Scientist: The target is a Staphylococcus helix-turn-helix transcriptional regulator, or one domain of it: MRYEKLKTIMKEKRVTSTSLANELNIDRSTLYRKINMKDELDFTCSEMRKICLYLNISSDDFFLDL

The starting binder is an antibody Fv: VH: QVQLVQSGAEVKKPGASVKVSCKASGYTFTAYRVNWMRQAPGQGLEWMGWILSVLGHSTYADKFQGRVTFTLDTSISTAYMELSRLRSDDTAVYYCARMPAEKFRYLKTYWGQGTLVTVSS VL: DVVMTQSPLSLPVTLGQPASISCRSSQSLVSVSGKNKLHWYLQKPGQSPQLLIYLASNRASGVPDRFSGSGSGTDFTLKISRVEAEDVGVYYCMQDLYSPDTFGQGTKLEIK

Predicted structure:
């Protein structure tokens, strides 16, 4: 239930956890929890839109882990 | 109607800096990346990077890391690219663009008219 | 960086005849969702580049159906079934799977 494809995309795009956290205006620990601890924290719709724009992907790309 | 209008041509000496402006109209400026590309005479297109949001992160191609800075002034819907320590091989036409993105199902691209930067001694 | 290699670099074509341009990438361009993140642009003389084909095979809005794209992975082809005078310009393939985005060298299409 983790966003494993998002991790792969971040690597392809050379996007660090720090830069993504900054773009979402959250700290790195919060980003880590959202990526890895889905049942307790998840991305908001606003955050998902920013991720898609920032990484040049569709939401299907990181929902494919479901 | 989407429009990207760039500043005029520049002639610079090696070691100087250049700052190219790109004024956007006809769309929600903060909702899209601004991409920067260049094209040296007789060469293909080269991607330099992009910027999104004034609080966010700029992404630079490794080749330009440390020499280029992208900034935004959202109050006037304008993006800037500054390239420092210019060399003769930086002579090129520089473009800003709203590139198609998968989020928008690769809708039409909009490019600025280009800015010729000539670096000569 | 992903290297994009186009062939041929110069393509003189007789009006009304077909044309074909090849693009090869140094790495697979298949995304995590199975899409080929390979696109074709045309830069007509004196103009900025404009998108022709996205995701290997989809025509952009307003692009005539004489243009078609095919291929997957590392090998891609742009075809023009009947070349018209307005098709003159430089054709680029471009990938946006890996950062940095990279372009091929360009293929200059001319009417002979």
């Amino acid at each position: 239930m983790r966003y494993e494809k998002l991790k792969t995309i971040m690597k392809e795009k050379r996007v660090t956890s720090t830069s993504l956290a900054n773009e979402l205006n959250i700290d790195r620990s919060t980003l880590y929890r959202k990526i890895n601890m889905k049942d307790e924290l998840d991305f908001t719709c606003s955050e998902m839109r920013k991720i898609c724009l920032y990484l040049n992907i569709s939401s299907d790309d990181f929902f494919l882990d479901l | 109607q989407v429009q990207l209008v760039q500043s005029g041509a520049e002639v610079k000496k090696p070691g100087a800096s250049v700052k190219v402006s790109c004024k956007a109209s006809g769309y929600t400026f903060t909702a899209y990346r601004v991409n920067w590309m260049r094209q040296a005479p007789g060469q293909g297109l080269e991607w330099m990077g992009w910027i999104l949001s004034v609080l966010g992160h700029s992404t630079y191609a490794d080749k330009f890391q440390g020499r280029v800075t992208f900034t935004l002034d959202t109050s006037i819907s304008t993006a800037y690219m500054e390239l420092s320590r210019l060399r003769s091989d930086d002579t090129a036409v520089y473009y800003c663009a709203r590139m198609p993105a998968e989020k928008f199902r690769y809708l039409k691209t909009y490019w600025g008219q280009g800015t010729l930067v000539t670096v000569s001694s | 960086d992903v290297v994009m290699t186009q062939s041929p670099l110069s393509l003189p074509v007789t009006l009304g005849q077909p044309a074909s341009i090849s693009c090869r990438s140094s790495q697979s361009l298949v995304s995590v969702s199975g899409k080929n993140k390979l696109h074709w642009y045309l830069q007509k003389p004196g103009q900025s580049p404009q998108l022709l084909i996205y995701l290997a095979s989809n025509r952009a809005s307003g692009v005539p159906d004489r243009f078609s794209g095919s291929g997957s992975g590392t090998d891609f082809t742009l075809k023009i079934s009947r070349v018209e005078a307005e098709d003159v310009g430089v054709y680029y393939c471009m990938q946006d799977l890996y950062s940095p985005d990279t372009f091929g060298q360009g293929t200059k299409l001319e009417i002979k």

Where does it sit?

Colleague: Across the target stretches Lys5 to Arg14 and Leu53 to Asp61, also reaching Ser19 and Glu23. Numbering is sequential along each chain, not an antibody scheme. All structures and outcomes here come from computation rather than measurement.

Scientist: Light-chain Pro100, in CDR-L3, grazes target Arg14. Quick check on p.Pro100Asp: gain, loss, or wash?

Colleague: A large predicted loss, so the starting design stays. No reliable pose emerges to explain it. Aspartate might seem suited to a nearby arginine, but proline's rigidity may be needed to shape the loop.

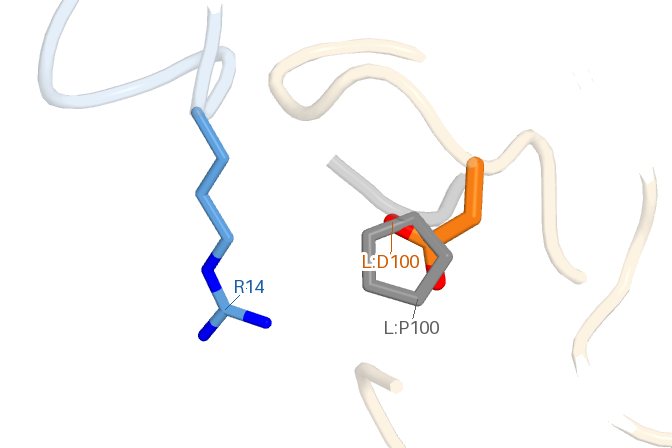
Light-chain p.Pro100Asp is shown by target Arg14, with the old side chain gray, the new one orange and the target blue. Only one of the repeated predictions is pictured each time, with dashes for its possible hydrogen bonds; a bond that most other predictions lack is treated as absent in the text.

Scientist: Heavy-chain Lys103, in CDR-H3, skims target Arg49, Leu53 and Ile57. Were the binder to carry p.Lys103Tyr, how would it fare?

Colleague: It is predicted to do better, and becomes the running best. Tyrosine rests against target Arg49, Cys52 and Leu53, and heavy-chain Phe104 now meets that leucine too. An aromatic ring probably suits this partly hydrophobic patch better than a positive charge beside arginine.

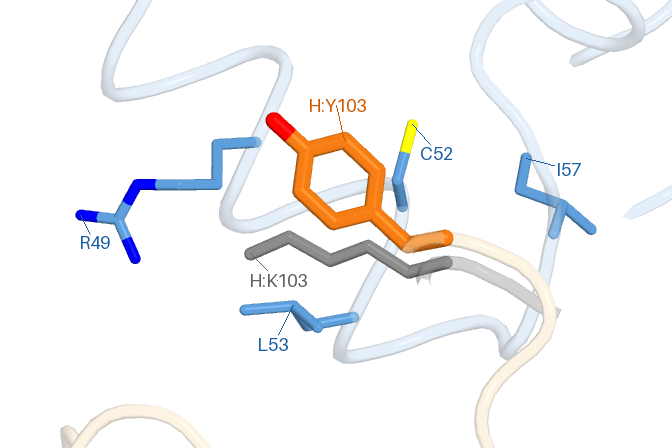
Heavy-chain p.Lys103Tyr is shown with target Arg49, Cys52, Leu53 and Ile57.

Scientist: Heavy-chain Phe104 touches target Leu53; light-chain Val32 touches target Lys5, Thr8 and Ile9; light-chain Leu97 touches target Glu12 and Lys13. Claim: heavy-chain p.Phe104Met with light-chain p.Val32Thr and p.Leu97Phe beats the running best. Agree or disagree?

Colleague: Disagree; predicted binding is far worse. Methionine makes no lasting contact, threonine keeps target Thr8 and adds a backbone hydrogen bond to Glu12, and phenylalanine preserves leucine's contacts. Lost hydrophobic packing may matter, but no substitution is isolated.

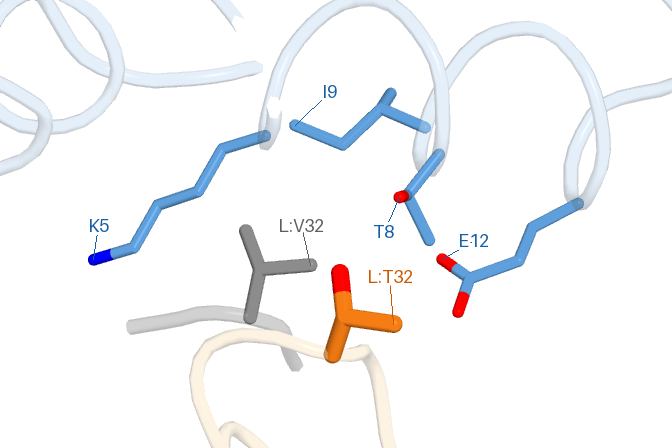
Light-chain p.Val32Thr is shown with target Lys5, Thr8, Ile9 and Glu12.

Scientist: Light-chain Lys37 hydrogen-bonds to target Asn56's backbone but lies near the similarly charged target Lys13. Is light-chain p.Lys37Leu bad news alongside p.Val32Arg and p.Leu97His, at the light-chain positions just discussed?

Colleague: Yes, the variant is predicted to be far worse, and is dropped. Its pose is too uncertain to assign contacts or blame, though arginine near target Lys5 could bring repulsion.

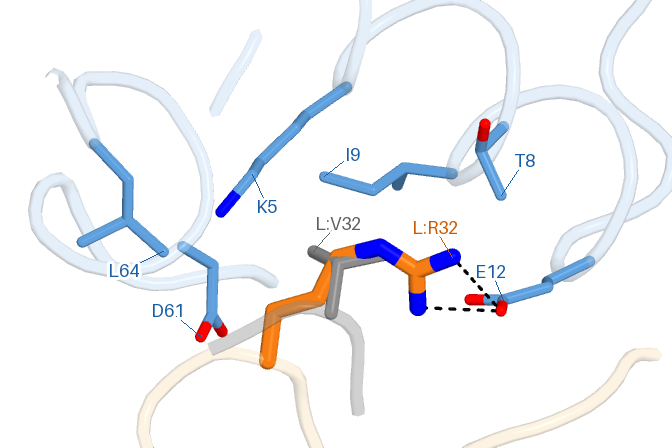
Light-chain p.Val32Arg is shown with target Lys5, Thr8, Ile9, Glu12, Asp61 and Leu64.

Scientist: Heavy-chain Trp50 lies against target Tyr54, heavy-chain Leu55 brushes target Asn22, Glu23 and Asn25, and light-chain Tyr98 leans on target Glu12. Heavy-chain p.Trp50Val and p.Leu55Val with light-chain p.Tyr98Lys: gain, loss, or wash?

Colleague: A predicted wash, so the running best stands. Heavy-chain Val50 loses steady contact, heavy-chain Val55 just reaches target Asn22, and lysine still packs against target Glu12. Heavy-chain Arg33 also loses its hydrogen bonds to the target backbone. The contacts don't explain why this costs so little.

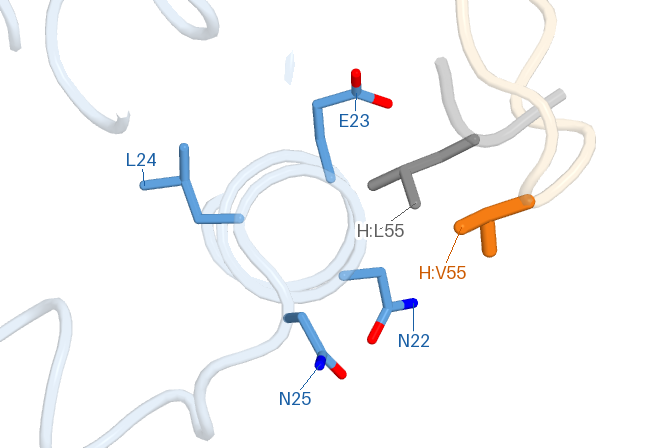
Heavy-chain p.Leu55Val is shown with target Asn22, Glu23, Leu24 and Asn25.

Scientist: Heavy-chain Arg33 bonds to the backbone of target Leu53 and Tyr54, and heavy-chain Phe104 touches that leucine. Heavy-chain Glu102 contacts target Asn56 to Ser58, near Asp61. How would heavy-chain p.Arg33Ile, p.Glu102Phe and p.Phe104Gly fare together?

Colleague: Far worse in the prediction, so none is kept. Isoleucine only packs against target Asn56, phenylalanine hardly reaches target Ser58, and glycine makes no stable contact. Lost hydrogen bonds, lost packing and a floppier loop could all contribute.

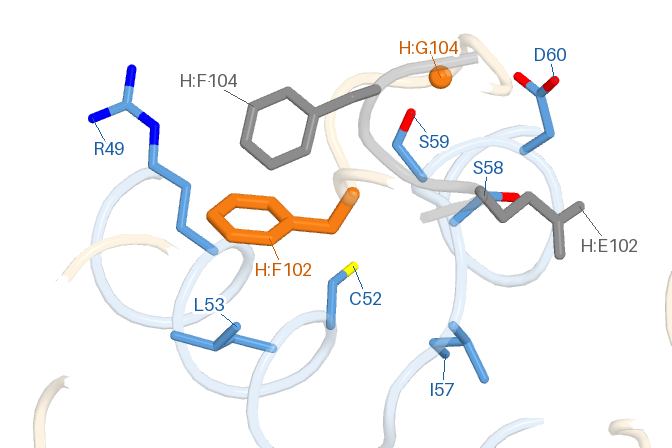
Heavy-chain p.Glu102Phe and p.Phe104Gly are shown near target Arg49, Leu53, Ile57 and Ser58, with the old binder overlaid on the new pose.

Scientist: Heavy-chain Pro100, in CDR-H3, has no persistent target contact. Claim: p.Pro100Leu makes a better binder. Agree or disagree?

Colleague: Agree, it is predicted to bind better, and is carried forward. Leucine's backbone hydrogen-bonds to target Asn56, and heavy-chain Arg105 gains a salt bridge with target Asp60. The benefit probably comes from how the loop settles.

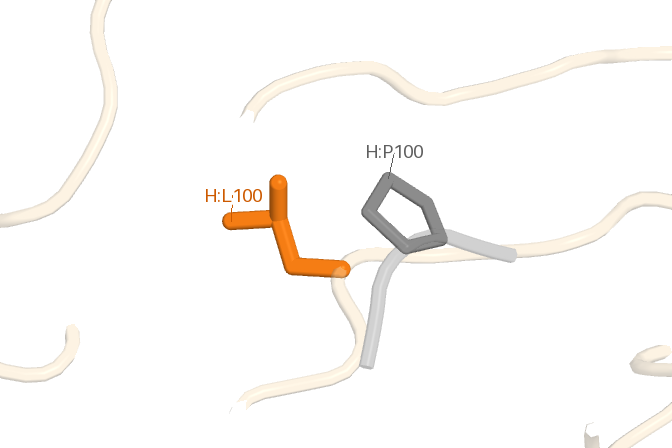
Heavy-chain p.Pro100Leu is shown, with no target residue near enough to draw.

Scientist: Heavy-chain Tyr103 covers target Arg49, Cys52 and Leu53. Is the reversal, p.Tyr103Lys, bad news?

Colleague: Yes, modelled binding is worse, so tyrosine stays. Lysine keeps only the packing against target Leu53 and puts positive charge near target Arg49, supporting the case for an uncharged ring.

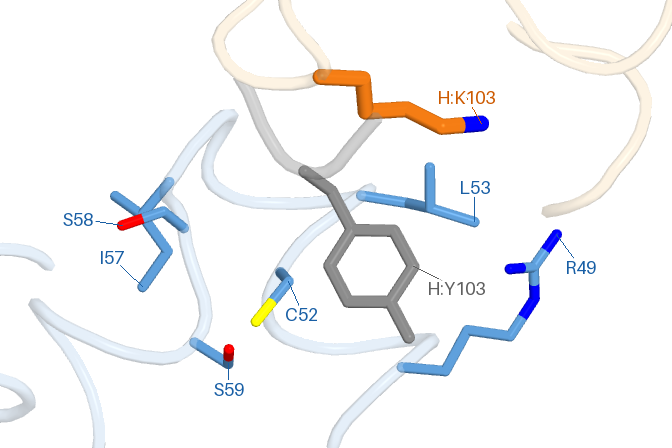
Heavy-chain p.Tyr103Lys is shown with target Arg49, Cys52, Leu53 and Ile57 to Ser59.

Scientist: Heavy-chain His57, in CDR-H2, sits against target Tyr54. Quick check on p.His57Thr: gain, loss, or wash?

Colleague: A predicted loss, so histidine remains. Threonine trades that packing for a backbone hydrogen bond to the tyrosine, while heavy-chain Glu102 loses target Asn56 and Ile57. Removing the ring may shift how the binder sits.

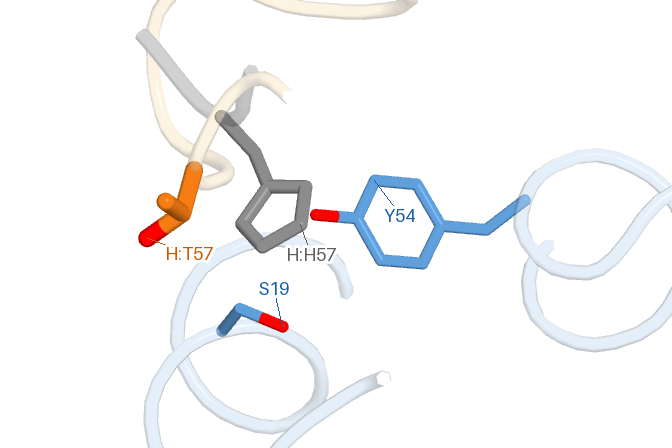
Heavy-chain p.His57Thr is shown with target Ser19 and Tyr54, the old binder overlaid on the new pose.

Scientist: Take that histidine again, with heavy-chain Arg105, paired with target Asp60, and light-chain Tyr98, on target Glu12. How would heavy-chain p.His57Phe and p.Arg105Lys with light-chain p.Tyr98Asn fare?

Colleague: The variant is expected to bind worse, and is set aside. Phenylalanine leaves target Tyr54 for Thr18, Ser19 and Asn22, lysine preserves the salt bridge, and asparagine scarcely meets target Glu12. This variant alone cannot separate their effects.

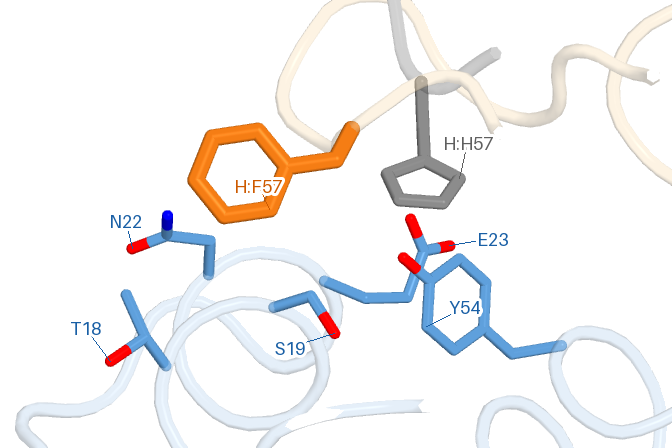
Heavy-chain p.His57Phe is shown with target Thr18, Ser19, Asn22, Glu23 and Tyr54.

Scientist: Claim: light-chain p.Tyr98Asn alone, replacing the ring on target Glu12, beats the running best. Agree or disagree?

Colleague: Disagree; computed binding is worse, so tyrosine stays. Asparagine again only grazes the glutamate. Lysine keeps that packing in the earlier combined variant, so reach may matter more than aromaticity.

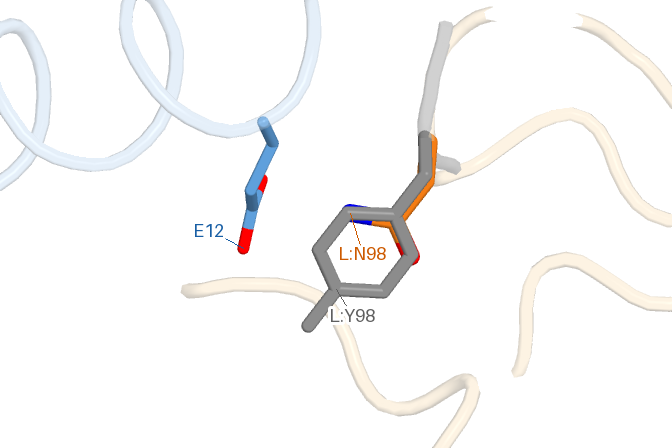
Light-chain p.Tyr98Asn is shown with target Glu12.

Scientist: Light-chain Ser99 touches target Lys13, and its backbone hydrogen-bonds to target Glu12 and Arg14. Is p.Ser99Met bad news?

Colleague: No, the prediction is neither good nor bad, and serine stays. Methionine retains those contacts and adds packing against target Arg14. The position probably tolerates the change because its hydrogen bonds use the backbone.

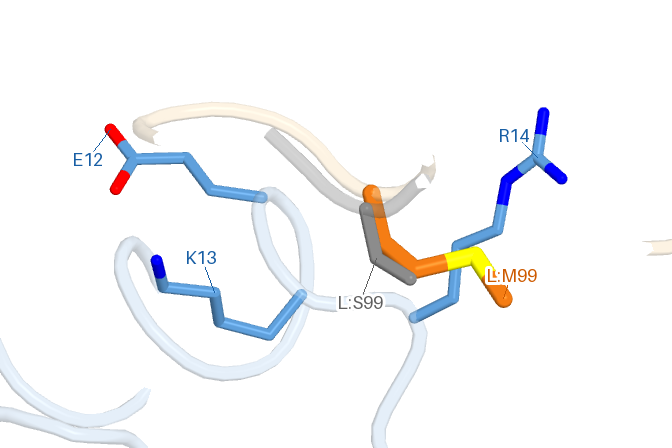
Light-chain p.Ser99Met is shown with target Glu12, Lys13 and Arg14.

Scientist: Heavy-chain Leu100 bonds through its backbone to target Asn56. Is p.Leu100Thr a gain, loss, or wash?

Colleague: A predicted loss, so leucine is retained. Threonine has no lasting target contact, and the salt bridge to target Asp60 disappears. Simply avoiding proline seems insufficient; leucine's shape or hydrophobicity may position the loop.

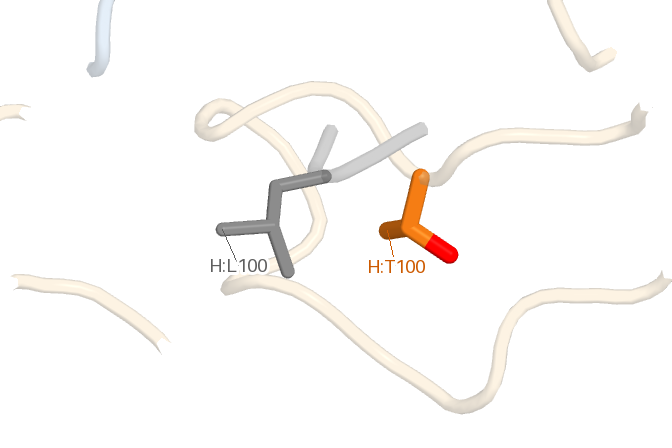
Heavy-chain p.Leu100Thr is shown, with no target residue close enough to include.

Scientist: Light-chain Val32, in CDR-L1, now nestles against target Lys5, Thr8, Ile9 and Leu64. Were the binder to carry p.Val32Tyr, how would it fare?

Colleague: Far worse, by prediction, so valine stays. Tyrosine keeps all but target Leu64 and hydrogen-bonds to target Thr8, yet heavy-chain Glu102 loses target Asn56 and Ile57. The extra bulk may displace the binder at the centre of the site.

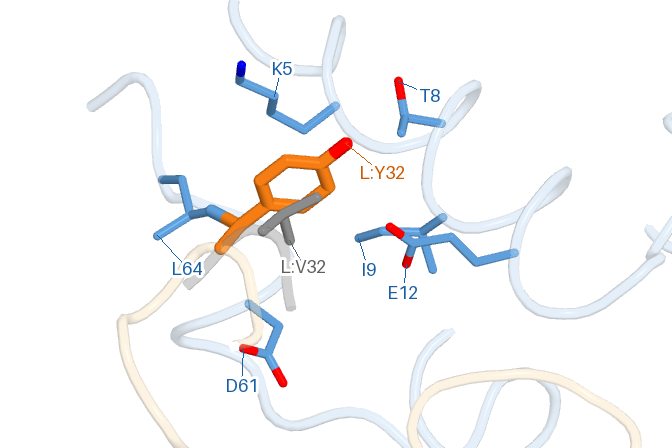
Light-chain p.Val32Tyr is shown with target Lys5, Thr8, Ile9, Glu12, Asp61 and Leu64.

Scientist: Heavy-chain Ala31 brushes target Leu53, and heavy-chain Val54 has no stable contact. Heavy-chain Glu102 holds target Asn56 and Ile57, near the negative Asp61. Claim: heavy-chain p.Ala31Leu, p.Val54Leu and p.Glu102Tyr together bind better. Agree or disagree?

Colleague: Agree, predicted binding improves, making this the running best. Both leucines only skim target Arg49 and Leu53. Tyrosine keeps the backbone hydrogen bond to target Asn56 and extends the packing to Ser58. Broader contact and less charge repulsion are plausible reasons, but the credit belongs to the set.

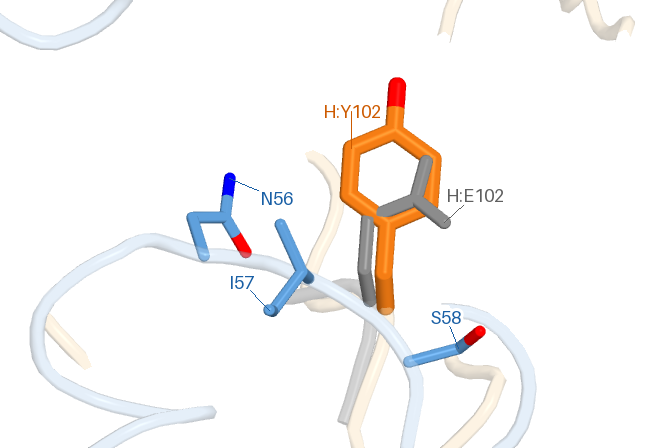
Heavy-chain p.Glu102Tyr is shown with target Asn56, Ile57 and Ser58.

Scientist: With heavy-chain Tyr102 lying along target Asn56 to Ser58, is p.Tyr102Asn bad news?

Colleague: Yes, a large predicted loss, so tyrosine stays. Asparagine hydrogen-bonds to target Asn56 but packs only against Ile57, and heavy-chain Leu55 loses target Lys50, Leu53 and Tyr54. Asparagine is uncharged too, so the ring's packing appears to matter beyond removing a charge.

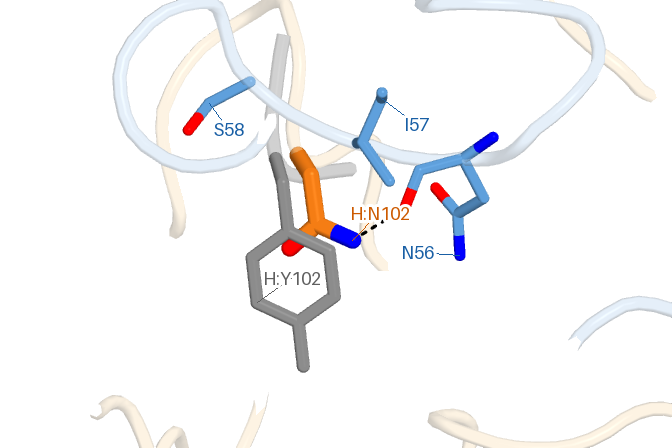
Heavy-chain p.Tyr102Asn is shown with target Asn56, Ile57 and Ser58.

Scientist: Heavy-chain Leu54, in CDR-H2, just reaches target Arg49 and Leu53. Quick check on p.Leu54Trp: gain, loss, or wash?

Colleague: A predicted wash, and leucine remains. Tryptophan settles against target Lys50 and Leu53, but the added contact brings no clear benefit, perhaps because this position is peripheral.

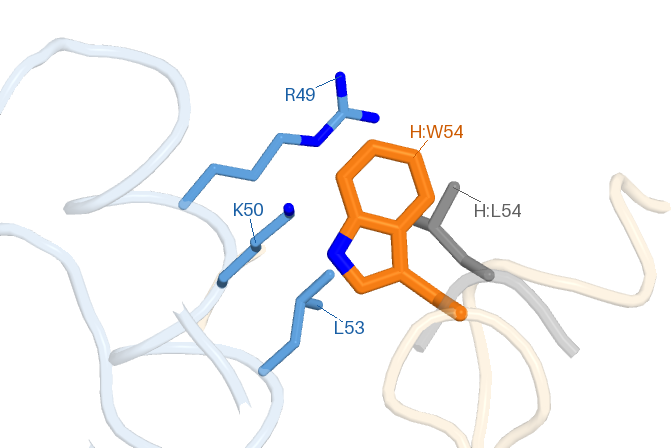
Heavy-chain p.Leu54Trp is shown with target Arg49, Lys50 and Leu53.

Scientist: Which design is best overall?

Colleague: The one carrying heavy-chain p.Ala31Leu, p.Val54Leu, p.Pro100Leu, p.Glu102Tyr and p.Lys103Tyr. It has a confidently modelled interface and is predicted to bind far better than the start: VH: QVQLVQSGAEVKKPGASVKVSCKASGYTFTLYRVNWMRQAPGQGLEWMGWILSLLGHSTYADKFQGRVTFTLDTSISTAYMELSRLRSDDTAVYYCARMLAYYFRYLKTYWGQGTLVTVSS VL: DVVMTQSPLSLPVTLGQPASISCRSSQSLVSVSGKNKLHWYLQKPGQSPQLLIYLASNRASGVPDRFSGSGSGTDFTLKISRVEAEDVGVYYCMQDLYSPDTFGQGTKLEIK

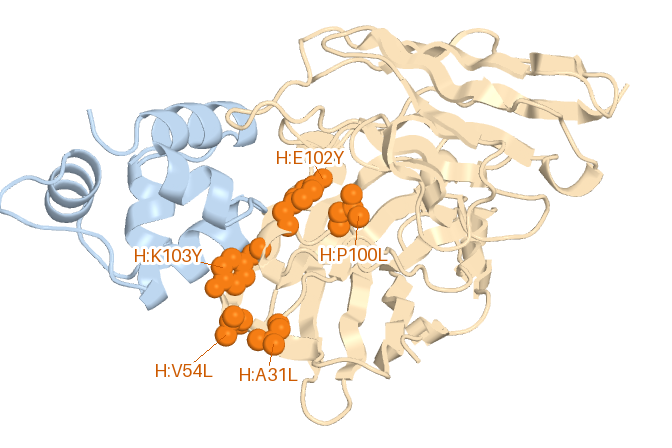
The final complex is shown with the target pale blue, the binder pale orange and the side chains that differ from the start as orange spheres.

Scientist: What does this target want from a binder?

Colleague: The predictions favor an aromatic CDR-H3, with heavy-chain Tyr102 along target Asn56 to Ser58 and heavy-chain Tyr103 over target Arg49, Cys52 and Leu53. Heavy-chain Leu100 seems to set that loop, where Phe104 meets target Leu53 and heavy-chain Arg105 pairs with target Asp60. Heavy-chain His57 is favored against target Tyr54.

They also favor compact, hydrophobic light-chain Val32, a side chain at light-chain position 98 long enough to reach target Glu12, and light-chain Pro100 in the loop whose backbone holds target Glu12 to Arg14. Light-chain position 99 and heavy-chain position 54 accept larger residues without clear gain.

They disfavor positive charge beside target Arg49, bulk at light-chain position 32, and trading well-packed rings for small polar side chains, even when a new hydrogen bond appears.